# Antibody mutations against a Selenomonadaceae minor capsid protein

The target is a minor capsid protein from Selenomonadaceae: MQIDVVRARARAEIERLYDGRCTIYRYVQGKAAGGENIKTREELYSDVSCRLSYDSAPAASDSDTVDTLAQDITLFLPPEADVPAGCYIVVSQAGKTQTYQNSGHPKVYFTHQEIKLDVVKDRV

Starting antibody Fv (chains numbered sequentially and marked H: or L:, with target residues unprefixed): VH: EVQLVQSGGDLVQPGGSLRLSCAVSGFTISRHAMTWVRQAPGRGLEWVSLIEPFGTTNYADSVKGRFTISRDNSKNTLYLQMNSLRVEDTAVYYCARTSYLSSKRGYSDYWGQGTLVTVSS VL: DIQMTQSPSALSASVGDRVTITCQASQDIYNYLNWYQQKPGKAPKLLIYDASSLQTGVPSRFSGGGSGTDFTFTISSLQPEDIATYYCHQDSFFPYTFGQGTKVELK

Here is the predicted structure of the unmutated complex.
């Protein structure tokens, strides 16, 4: 069995677990018709099958006076997506929709990539 | 202005092949999920296929293995290659962008005008 | 595959009537349920997404509700331009599926 066939099967099996959808956007500087500076929303990708995964992470504080359990949020995406710094990612999964920002460098594999996410507070 | 202009509909015999085209202006198709939906005469809507921005495809069971959704990003054009056509594939075929999350930001659902494919002896 | 069952298949109503159409999914689809309007010879038009969210430019007499497996679509006061066939559509799980449609006619 050729390596390309094996990789395609592995990707298909991972993508069978994708039960979420996401849209990725950022704000870019632009000009309004009157010439004033504005920020405009640029949709990088919309309606992409994905998966959110939640893992517990050890507390990583020098002063751990509050017993809190931080949660790692990982977005699974197709490996071809280019998600630069400063993006917002809207994810709908299991009936919930939430906006995140990407953080850190993605881990990119042949079959998928993993992007760490931080929750964006629901503010105007 | 957004336009989805369809072409390639025809009368073909069972077992034949046909390629439908959907030329898009007003947005970049490689950034959105693109969809084919069909409607047999006098019947309801049937979802056929979808291609995601990064090439992942999904198909209705009734067409899987016979139909292939694809796109040419340089022409901003969506395709549906239909092989081993059957009489039950007779329908008006629509291309569409029905981006679920994009609608929340003032995006409109966009549909082509439809093209008729007739499969008969 | 998820079966989407609409009721009724057809109905007749007078201008000003409240019209209600139901849609039942064969398994839990959360709130990922859309409603489309289709007039003869035209492409479908999205009215409601996420079960209850009104698409931009759609009149407020249209509304939707429900979650899980049971969904409703309501026209609060039927207008002549609302004569069409209405479809529910789930986009929770592939393959995506439509209901069989409900034809709305004037009495």
């Amino acid at each position: 069995m050729q390596i390309d066939v094996v990789r395609a099967r592995a990707r298909a099996e991972i993508e069978r677990l994708y039960d979420g959808r996401c849209t990725i956007y950022r704000y870019v500087q632009g000009k309004a018709a009157g010439g004033e500076n504005i920020k405009t929303r640029e949709e990088l990708y919309s309606d992409v099958s994905c998966r959110l995964s939640y893992d517990s992470a050890p507390a990583a504080s020098d002063s751990d006076t509050v017993d809190t359990l931080a949660q790692d949020i990982t977005l699974f995406l197709p490996p071809e997506a280019d998600v630069p710094a400063g993006c917002y990612i809207v994810v709908s999964q299991a009936g919930k929709t939430q906006t995140y920002q990407n953080s850190g460098h993605p881990k990119v594999y042949f079959t998928h990539q993993e992007i760490k996410l931080d929750v964006v507070k629901d503010r105007v | 202005e957004v336009q989805l202009v369809q072409s390639g509909g025809d009368l073909v015999q069972p077992g034949g092949s046909l390629r439908l085209s959907c030329a898009v202006s007003g947005f970049t198709i490689s950034r959105h999920a693109m969809t084919w939906v069909r409607q047999a005469p006098g019947r309801g809507l049937e979802w056929v296929s979808l291609i995601e921005p990064f090439g992942t495809t999904n198909y209705a069971d009734s067409v899987k293995g016979r139909f292939t959704i694809s796109r040419d990003n340089s022409k901003n054009t969506l395709y549906l290659q239909m092989n081993s056509l059957r009489v039950e594939d007779t329908a008006v075929y629509y291309c569409a962008r029905t981006s679920y999350l994009s609608s929340k930001r003032g995006y409109s659902d966009y549909w082509g005008q439809g093209t008729l494919v007739t499969v008969s002896s | 595959d998820i079966q989407m069952t609409q009721s009724p298949s057809a109905l007749s109503a007078s201008v000003g009537d409240r019209v209600t159409i139901t849609c039942q999914a064969s398994q839990d689809i959360y709130n990922y349920l859309n409603w489309y309007q289709q007039k003869p010879g035209k492409a479908p038009k999205l009215l409601i997404y996420d079960a209850s969210s009104l698409q931009t430019g759609v009149p407020s007499r249209f509304s939707g509700g429900g979650s899980g497996t049971d969904f409703t679509f309501t026209i609060s006061s039927l207008q002549p331009e609302d004569i069409a066939t209405y479809y529910c559509h789930q986009d929770s799980f592939f393959p995506y599926t439509f209901g069989q449609g409900t034809k709305v006619e004037l009495k």

Every structure and binding outcome here is computed, with nothing measured.

## CDR-H3 and the target's strands

Q: H:Tyr100 rests against Arg21 and hydrogen-bonds to Ser92, while H:Arg105 lies against Arg41. Is predicted binding improved by H:Y100F with H:R105G?

A: It appears so, and this mutant becomes the running best. H:Phe100 grazes Thr23, Asp47 and Val90, and H:Gly105 makes no steady contact. Glu43 loses H:Tyr107 but gains a salt bridge from H:Arg97. Relieving repulsion between the two arginines may help, though neither mutation is tested alone.

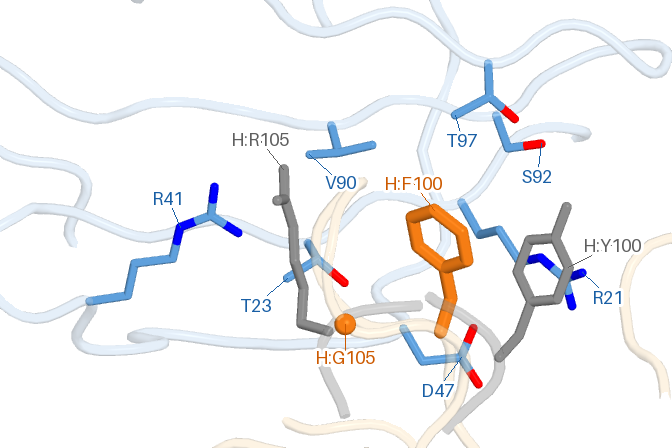
H:Y100F and H:R105G near Arg21, Arg41 and Ser92, with old side chains gray, new ones orange and target residues blue. Dashes in these pictures mark polar contacts in a single prediction; the discussion ignores those that don't recur across predictions.

Q: H:Leu101 brushes Thr23, and H:Lys104 brushes Arg41. Does H:L101P with H:K104D help or harm binding?

A: It harms predicted binding. H:Pro101 contacts Arg21, Cys22, Val90 and Ser92 and makes a backbone hydrogen bond to Thr23, while H:Asp104 only skims Arg41. These added contacts do not explain the decline.

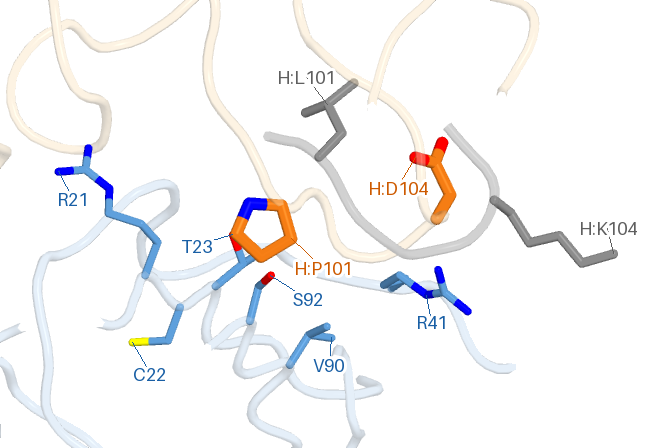
H:L101P and H:K104D near Thr23 and Arg41, with the old binder overlaid on the new pose.

Q: H:Phe100 lightly meets Thr23, Asp47 and Val90, as H:Lys104 does Arg41. Is binding better after H:F100E with H:K104I, or not?

A: Not better: it is predicted to be far worse, and no reliable pose emerges. A carboxylate near Asp47 may be unfavorable.

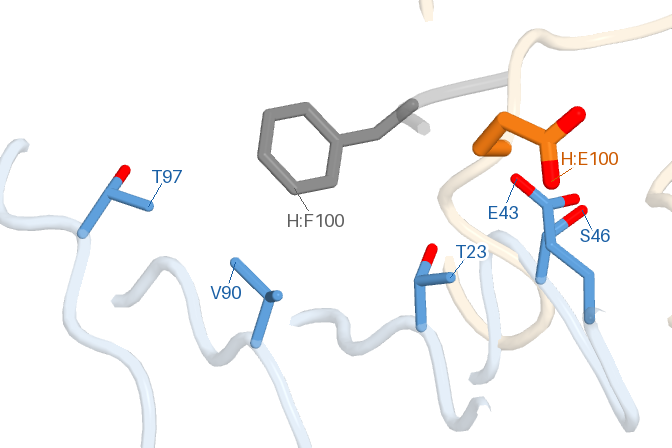
H:F100E overlaid on the earlier pose, near Thr23 and Val90.

## CDR-H1 and the Ser46 strand

Q: H:Arg31 forms a salt bridge with Glu42, touches Leu44 and shares a backbone hydrogen bond with Ser46. H:Thr56 grazes Glu15. Does the mutant with H:R31M and H:T56N lose affinity?

A: Yes, predicted affinity falls sharply, leaving no trustworthy pose. Methionine cannot keep the salt bridge, which is one plausible cause.

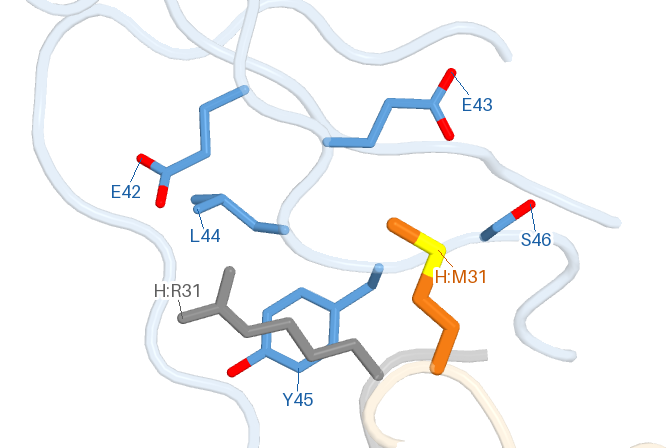
H:R31M beside Glu42, Leu44 and Ser46.

Q: H:Ser99 hydrogen-bonds to Ser46 and touches Asp47, while L:Asn31 skims Gly95 and L:Tyr96 skims Arg21. Is the binder improved by H:S99D, L:N31G and L:Y96F?

A: It appears not; modelled binding worsens greatly, and placement becomes uncertain. Repulsion between H:Asp99 and Asp47 could contribute.

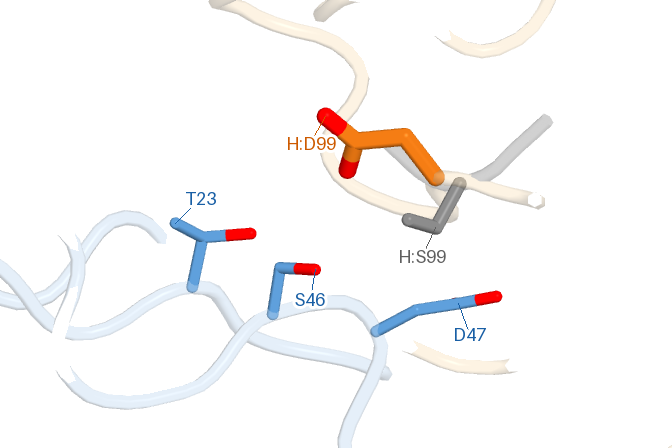
H:S99D overlaid on the earlier pose, near Ser46 and Asp47.

## Around Glu15 and Arg41

Q: H:Thr56 has only light contact with Glu15, H:Ser102 with Thr23 and Glu43, and H:Lys104 with Arg41. Do H:T56I, H:S102T and H:K104D help or harm binding?

A: They help predicted binding, and all three join the running best. H:Ile56 settles against Glu15, H:Thr102 keeps the same light contacts, and H:Asp104 forms a salt bridge with Arg41. Better packing and charge pairing are likely reasons. H:K104D made no such bridge alongside H:L101P, so its value may depend on loop shape.

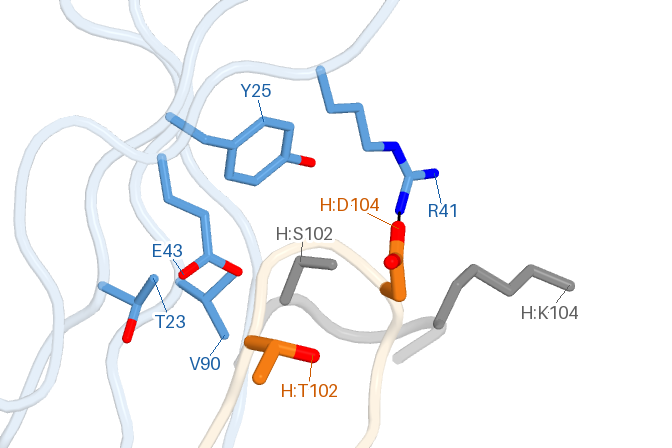
H:S102T and H:K104D near Thr23, Arg41 and Glu43.

## CDR-L1 and the CDR-H3 tip

Q: H:Ile56 lies against Glu15, and L:Tyr30 covers Ala94 and Gly95. Is binding better after H:I56L with L:Y30D, or not?

A: No, the prediction is much worse. H:Leu56 still meets Glu15, but L:Asp30 scarcely reaches Ala94 and Gly95. The salt bridges to Glu42 and Glu43 disappear, although hydrogen bonds form to Ser46 and Gly95. Losing the aromatic cover may unsettle the wider interface.

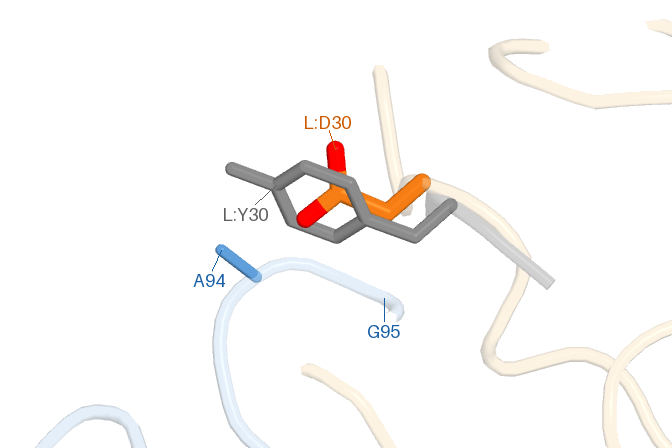
L:Y30D beside Ala94 and Gly95.

Q: H:Thr102 brushes Thr23 and Glu43. L:Tyr32 rests on Gly95 and hydrogen-bonds to Ser92 and the backbone from Gln93 to Gly95. Does the mutant with H:T102I and L:Y32R lose affinity?

A: No, predicted affinity is roughly preserved, and the running best stays. H:Ile102 presses against Glu43, while L:Arg32 only grazes Ser92. Arg21 trades its contacts with L:Asp91 for a salt bridge to H:Glu52, so gains may offset losses.

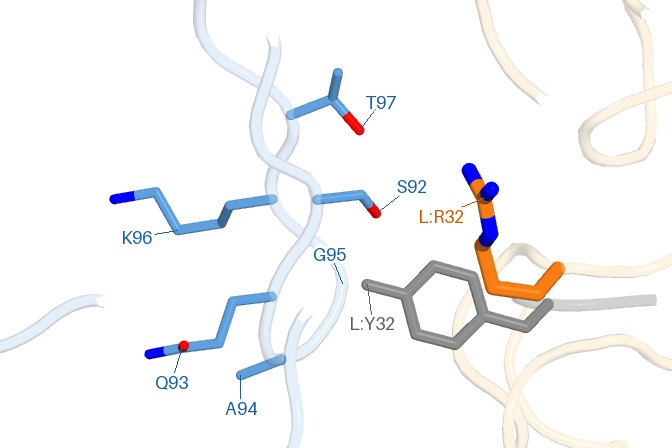
L:Y32R near Ser92, Gly95 and Thr97.

Q: H:Ala33 touches Asp47. H:Ser103 contacts Tyr25, Arg41 and Glu43, hydrogen-bonding to the latter two. Is the binder improved by H:A33S with H:S103P?

A: It appears not; computed binding hardly changes, and neither is kept. H:Ser33 adds hydrogen bonds to the Ser46 and Asp47 backbone. H:Pro103 still touches Tyr25 and Arg41 but loses the hydrogen bonds, perhaps cancelling that gain. Arg21 again switches to H:Glu52.

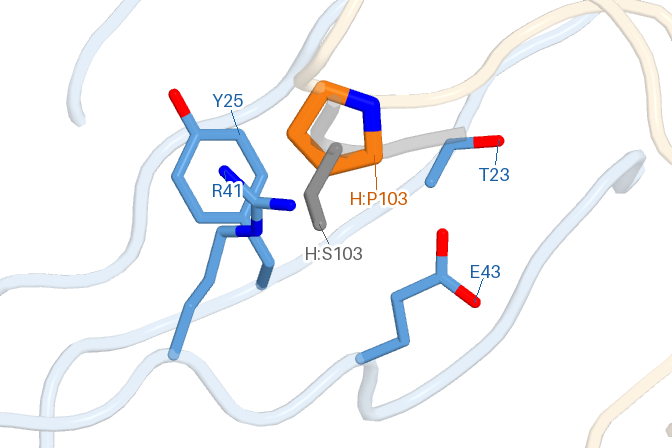
H:S103P near Thr23, Tyr25, Arg41 and Glu43.

Q: H:Ser103 still bonds to Arg41 and Glu43, and L:Tyr32 to the stretch from Ser92 to Gly95. Does pairing H:S103P with L:Y32R help or harm binding?

A: Neither, really, in the prediction, so the running best stands. H:Pro103 fits against Tyr25, Arg41 and Glu43, and L:Arg32 hydrogen-bonds to Ser92 and Thr97. Arg21 gains H:Glu52 and L:Phe94 while losing some contact with L:Asp91. These substitute interactions may compensate.

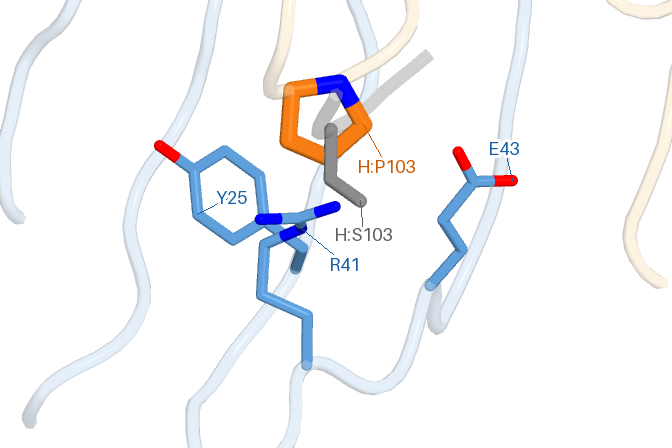
H:S103P beside Tyr25, Arg41 and Glu43.

Q: H:Arg31 pairs with Glu42 and runs along Leu44 to Ser46, while L:Tyr32 holds the Gly95 loop. Is binding better after H:R31L with L:Y32T, or not?

A: It is predicted to be far worse, with no dependable pose. Leucine lacks the charge to pair with Glu42, and threonine probably lacks the reach of tyrosine or arginine.

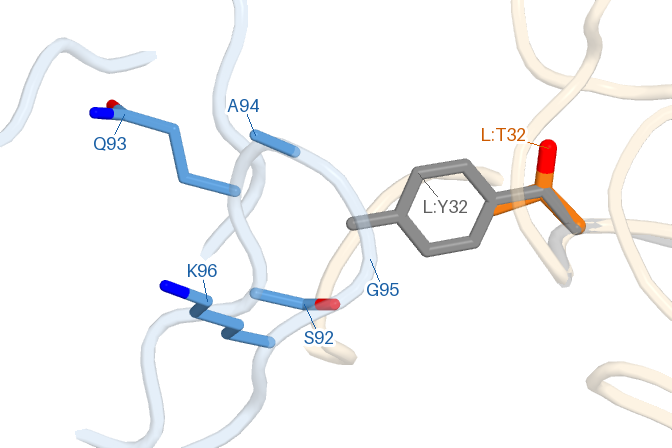
L:Y32T overlaid on the earlier pose, near Ser92 and Gly95.

## The surface around Arg21 and Asp47

Q: H:Pro53 touches Val48, and H:Asp104 pairs with Arg41. H:Phe100 now nestles among Arg21, Cys22, Asp47 and Ser92. Does the mutant with H:P53L, H:F100D and H:D104E lose affinity?

A: Yes, much predicted affinity is lost, and no convincing pose remains. An acid at H:100 is again suspect, but either accompanying mutation could matter.

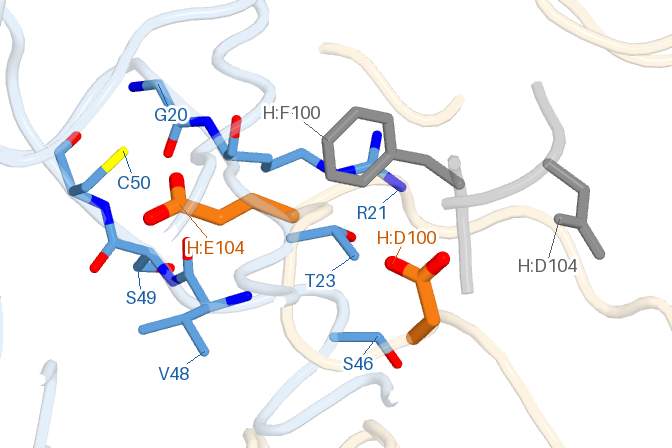
H:F100D and H:D104E overlaid on the earlier pose, with Arg21, Thr23 and Ser46.

Q: H:Ile56 meets Glu15, H:Phe100 spans Arg21, Cys22, Asp47 and Ser92, and L:Tyr96 grazes Arg21. Is the binder improved by H:I56Y, H:F100Q and L:Y96E?

A: It appears not; predicted binding drops steeply. H:Gln100 retains only Asp47, and neither H:Tyr56 nor L:Glu96 makes steady contact. Packing against Leu44 and Ser49 also suffers. Glutamine may be a poor substitute for the ring's broad face.

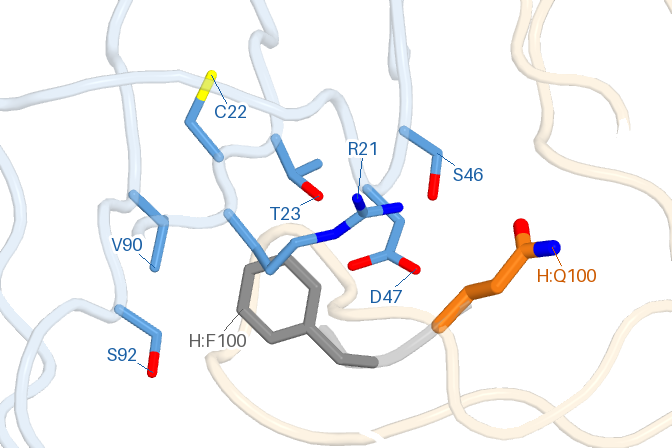
H:F100Q among Arg21, Cys22, Asp47 and Ser92.

## CDR-H1, CDR-H2 and the stretch around Val48

Q: H:His32 hydrogen-bonds to Ser46, H:Glu52 to Ser49, and L:Tyr32 to Ser92 and the adjoining backbone. Do H:H32Y, H:E52N and L:Y32G help or harm binding?

A: They severely harm predicted binding, and the antibody cannot be placed reliably. Disturbing several hydrogen-bonding sites together is a likely cause.

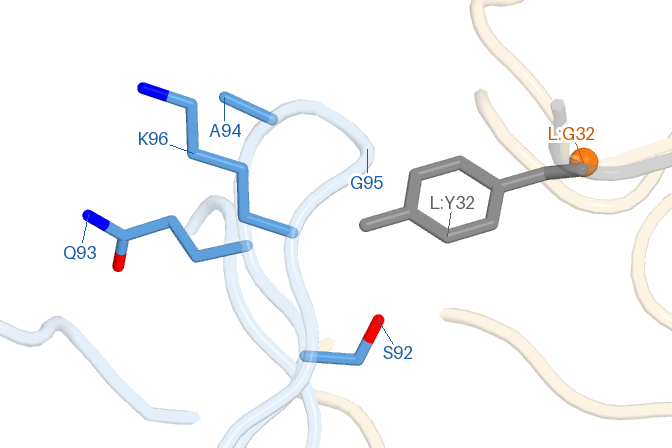
L:Y32G overlaid on the earlier pose, near Ser92 and Gly95.

Q: H:His32 bonds to Ser46, H:Arg97 pairs with Glu43, and the H:Leu101 backbone bonds to Thr23. Is binding better after H:H32Y, H:R97L and H:L101Y, or not?

A: No, modelled binding is worse. H:Tyr32 leans on Ser46 without the hydrogen bond, H:Leu97 has no steady contact, and H:Tyr101 lies across Thr23, Arg41 and Glu43. Despite gains elsewhere, H:Phe100 loses Arg21 and Ser92. The new packing seemingly cannot replace what is lost.

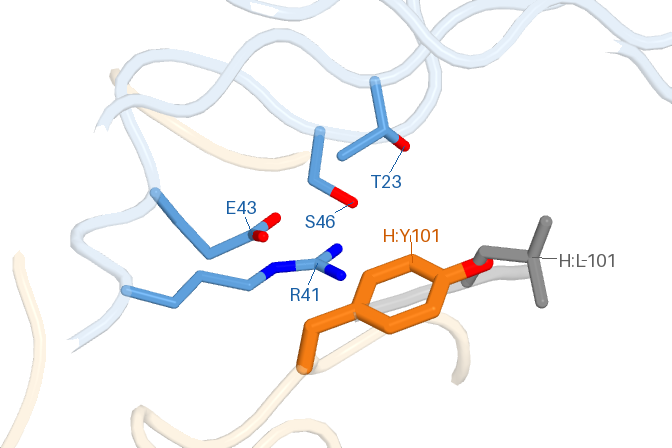
H:L101Y near Thr23, Arg41 and Glu43, with the old binder overlaid on the new pose.

Q: H:Pro53 sits against Val48, and H:Asp104 pairs with Arg41. Does the mutant with H:P53R and H:D104E lose affinity?

A: Yes, the predicted loss is large. In a different pose, H:Arg53 pairs with Asp118 and H:Glu104 with Lys39. A long, charged side chain may not fit beside Val48, though the longer acid could also contribute.

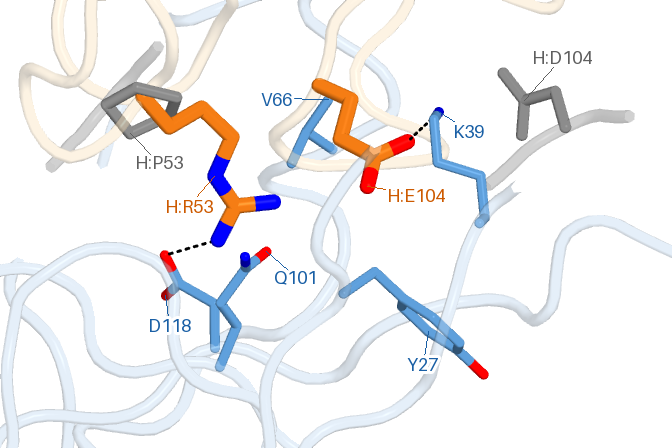
H:P53R and H:D104E with Asp118 and Lys39, the old binder overlaid on the new pose.

Q: H:Ala33 touches Asp47. H:Phe54 sits among Tyr45, Val48, Pro78, Glu80 and Ala81, its backbone bonded to Arg11. Is the binder improved by H:A33N with H:F54H?

A: It appears not; computed binding is far worse, with no credible pose. Histidine may be too polar for this largely nonpolar patch, and asparagine may crowd Asp47.

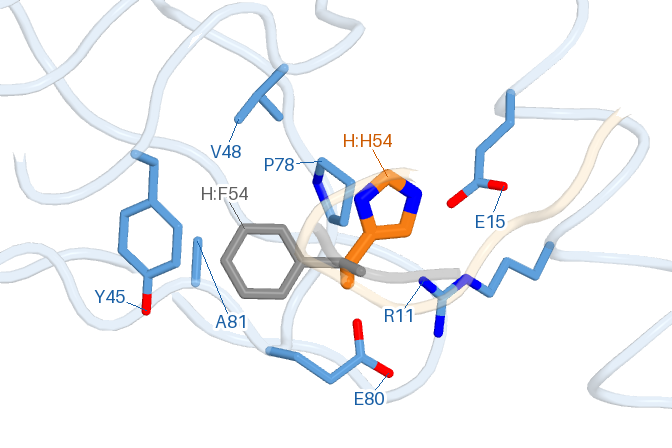
H:F54H near Tyr45, Val48, Pro78 and Ala81.

## The whole interface

The overall best carries H:T56I, H:Y100F, H:S102T, H:K104D and H:R105G, and is predicted to bind far better than the start.

Its sequence: VH: EVQLVQSGGDLVQPGGSLRLSCAVSGFTISRHAMTWVRQAPGRGLEWVSLIEPFGITNYADSVKGRFTISRDNSKNTLYLQMNSLRVEDTAVYYCARTSFLTSDGGYSDYWGQGTLVTVSS VL: DIQMTQSPSALSASVGDRVTITCQASQDIYNYLNWYQQKPGKAPKLLIYDASSLQTGVPSRFSGGGSGTDFTFTISSLQPEDIATYYCHQDSFFPYTFGQGTKVELK

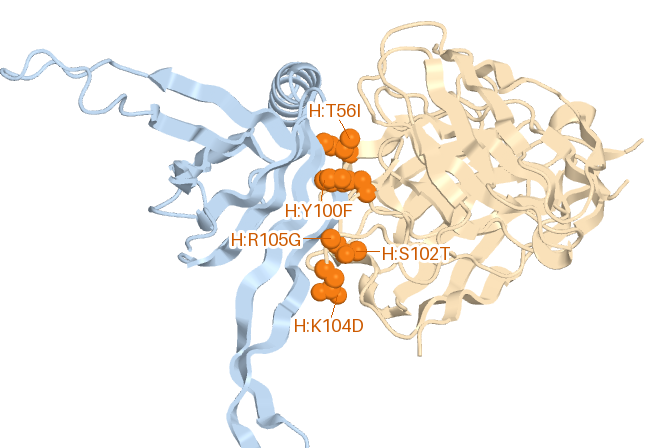
The final complex, with the target pale blue, the binder pale orange and changed side chains as orange spheres.

Because mutations always come in groups, preferences at single positions are inferences. The predictions favor complementary charges: H:Arg31 for Glu42, H:Arg97 for Glu43, H:Asp104 for Arg41, and an acid for Arg21, whether L:Asp91 or H:Glu52.

They also favor phenylalanine at H:54 and H:100, tyrosine at L:30, isoleucine at H:56, compact residues at H:33 and H:53, and hydrogen bonds from H:His32, H:Ser99 and H:Glu52 to Ser46 and Ser49. L:32 seems to need a long hydrogen-bonding side chain, such as tyrosine or arginine, while H:102 and H:103 tolerate some change.

The predictions argue against acids at H:99 or H:100, arginine at H:105 beside Arg41, bulk at H:53, and giving up the aromatic contacts or the salt bridges to Glu42 and Glu43.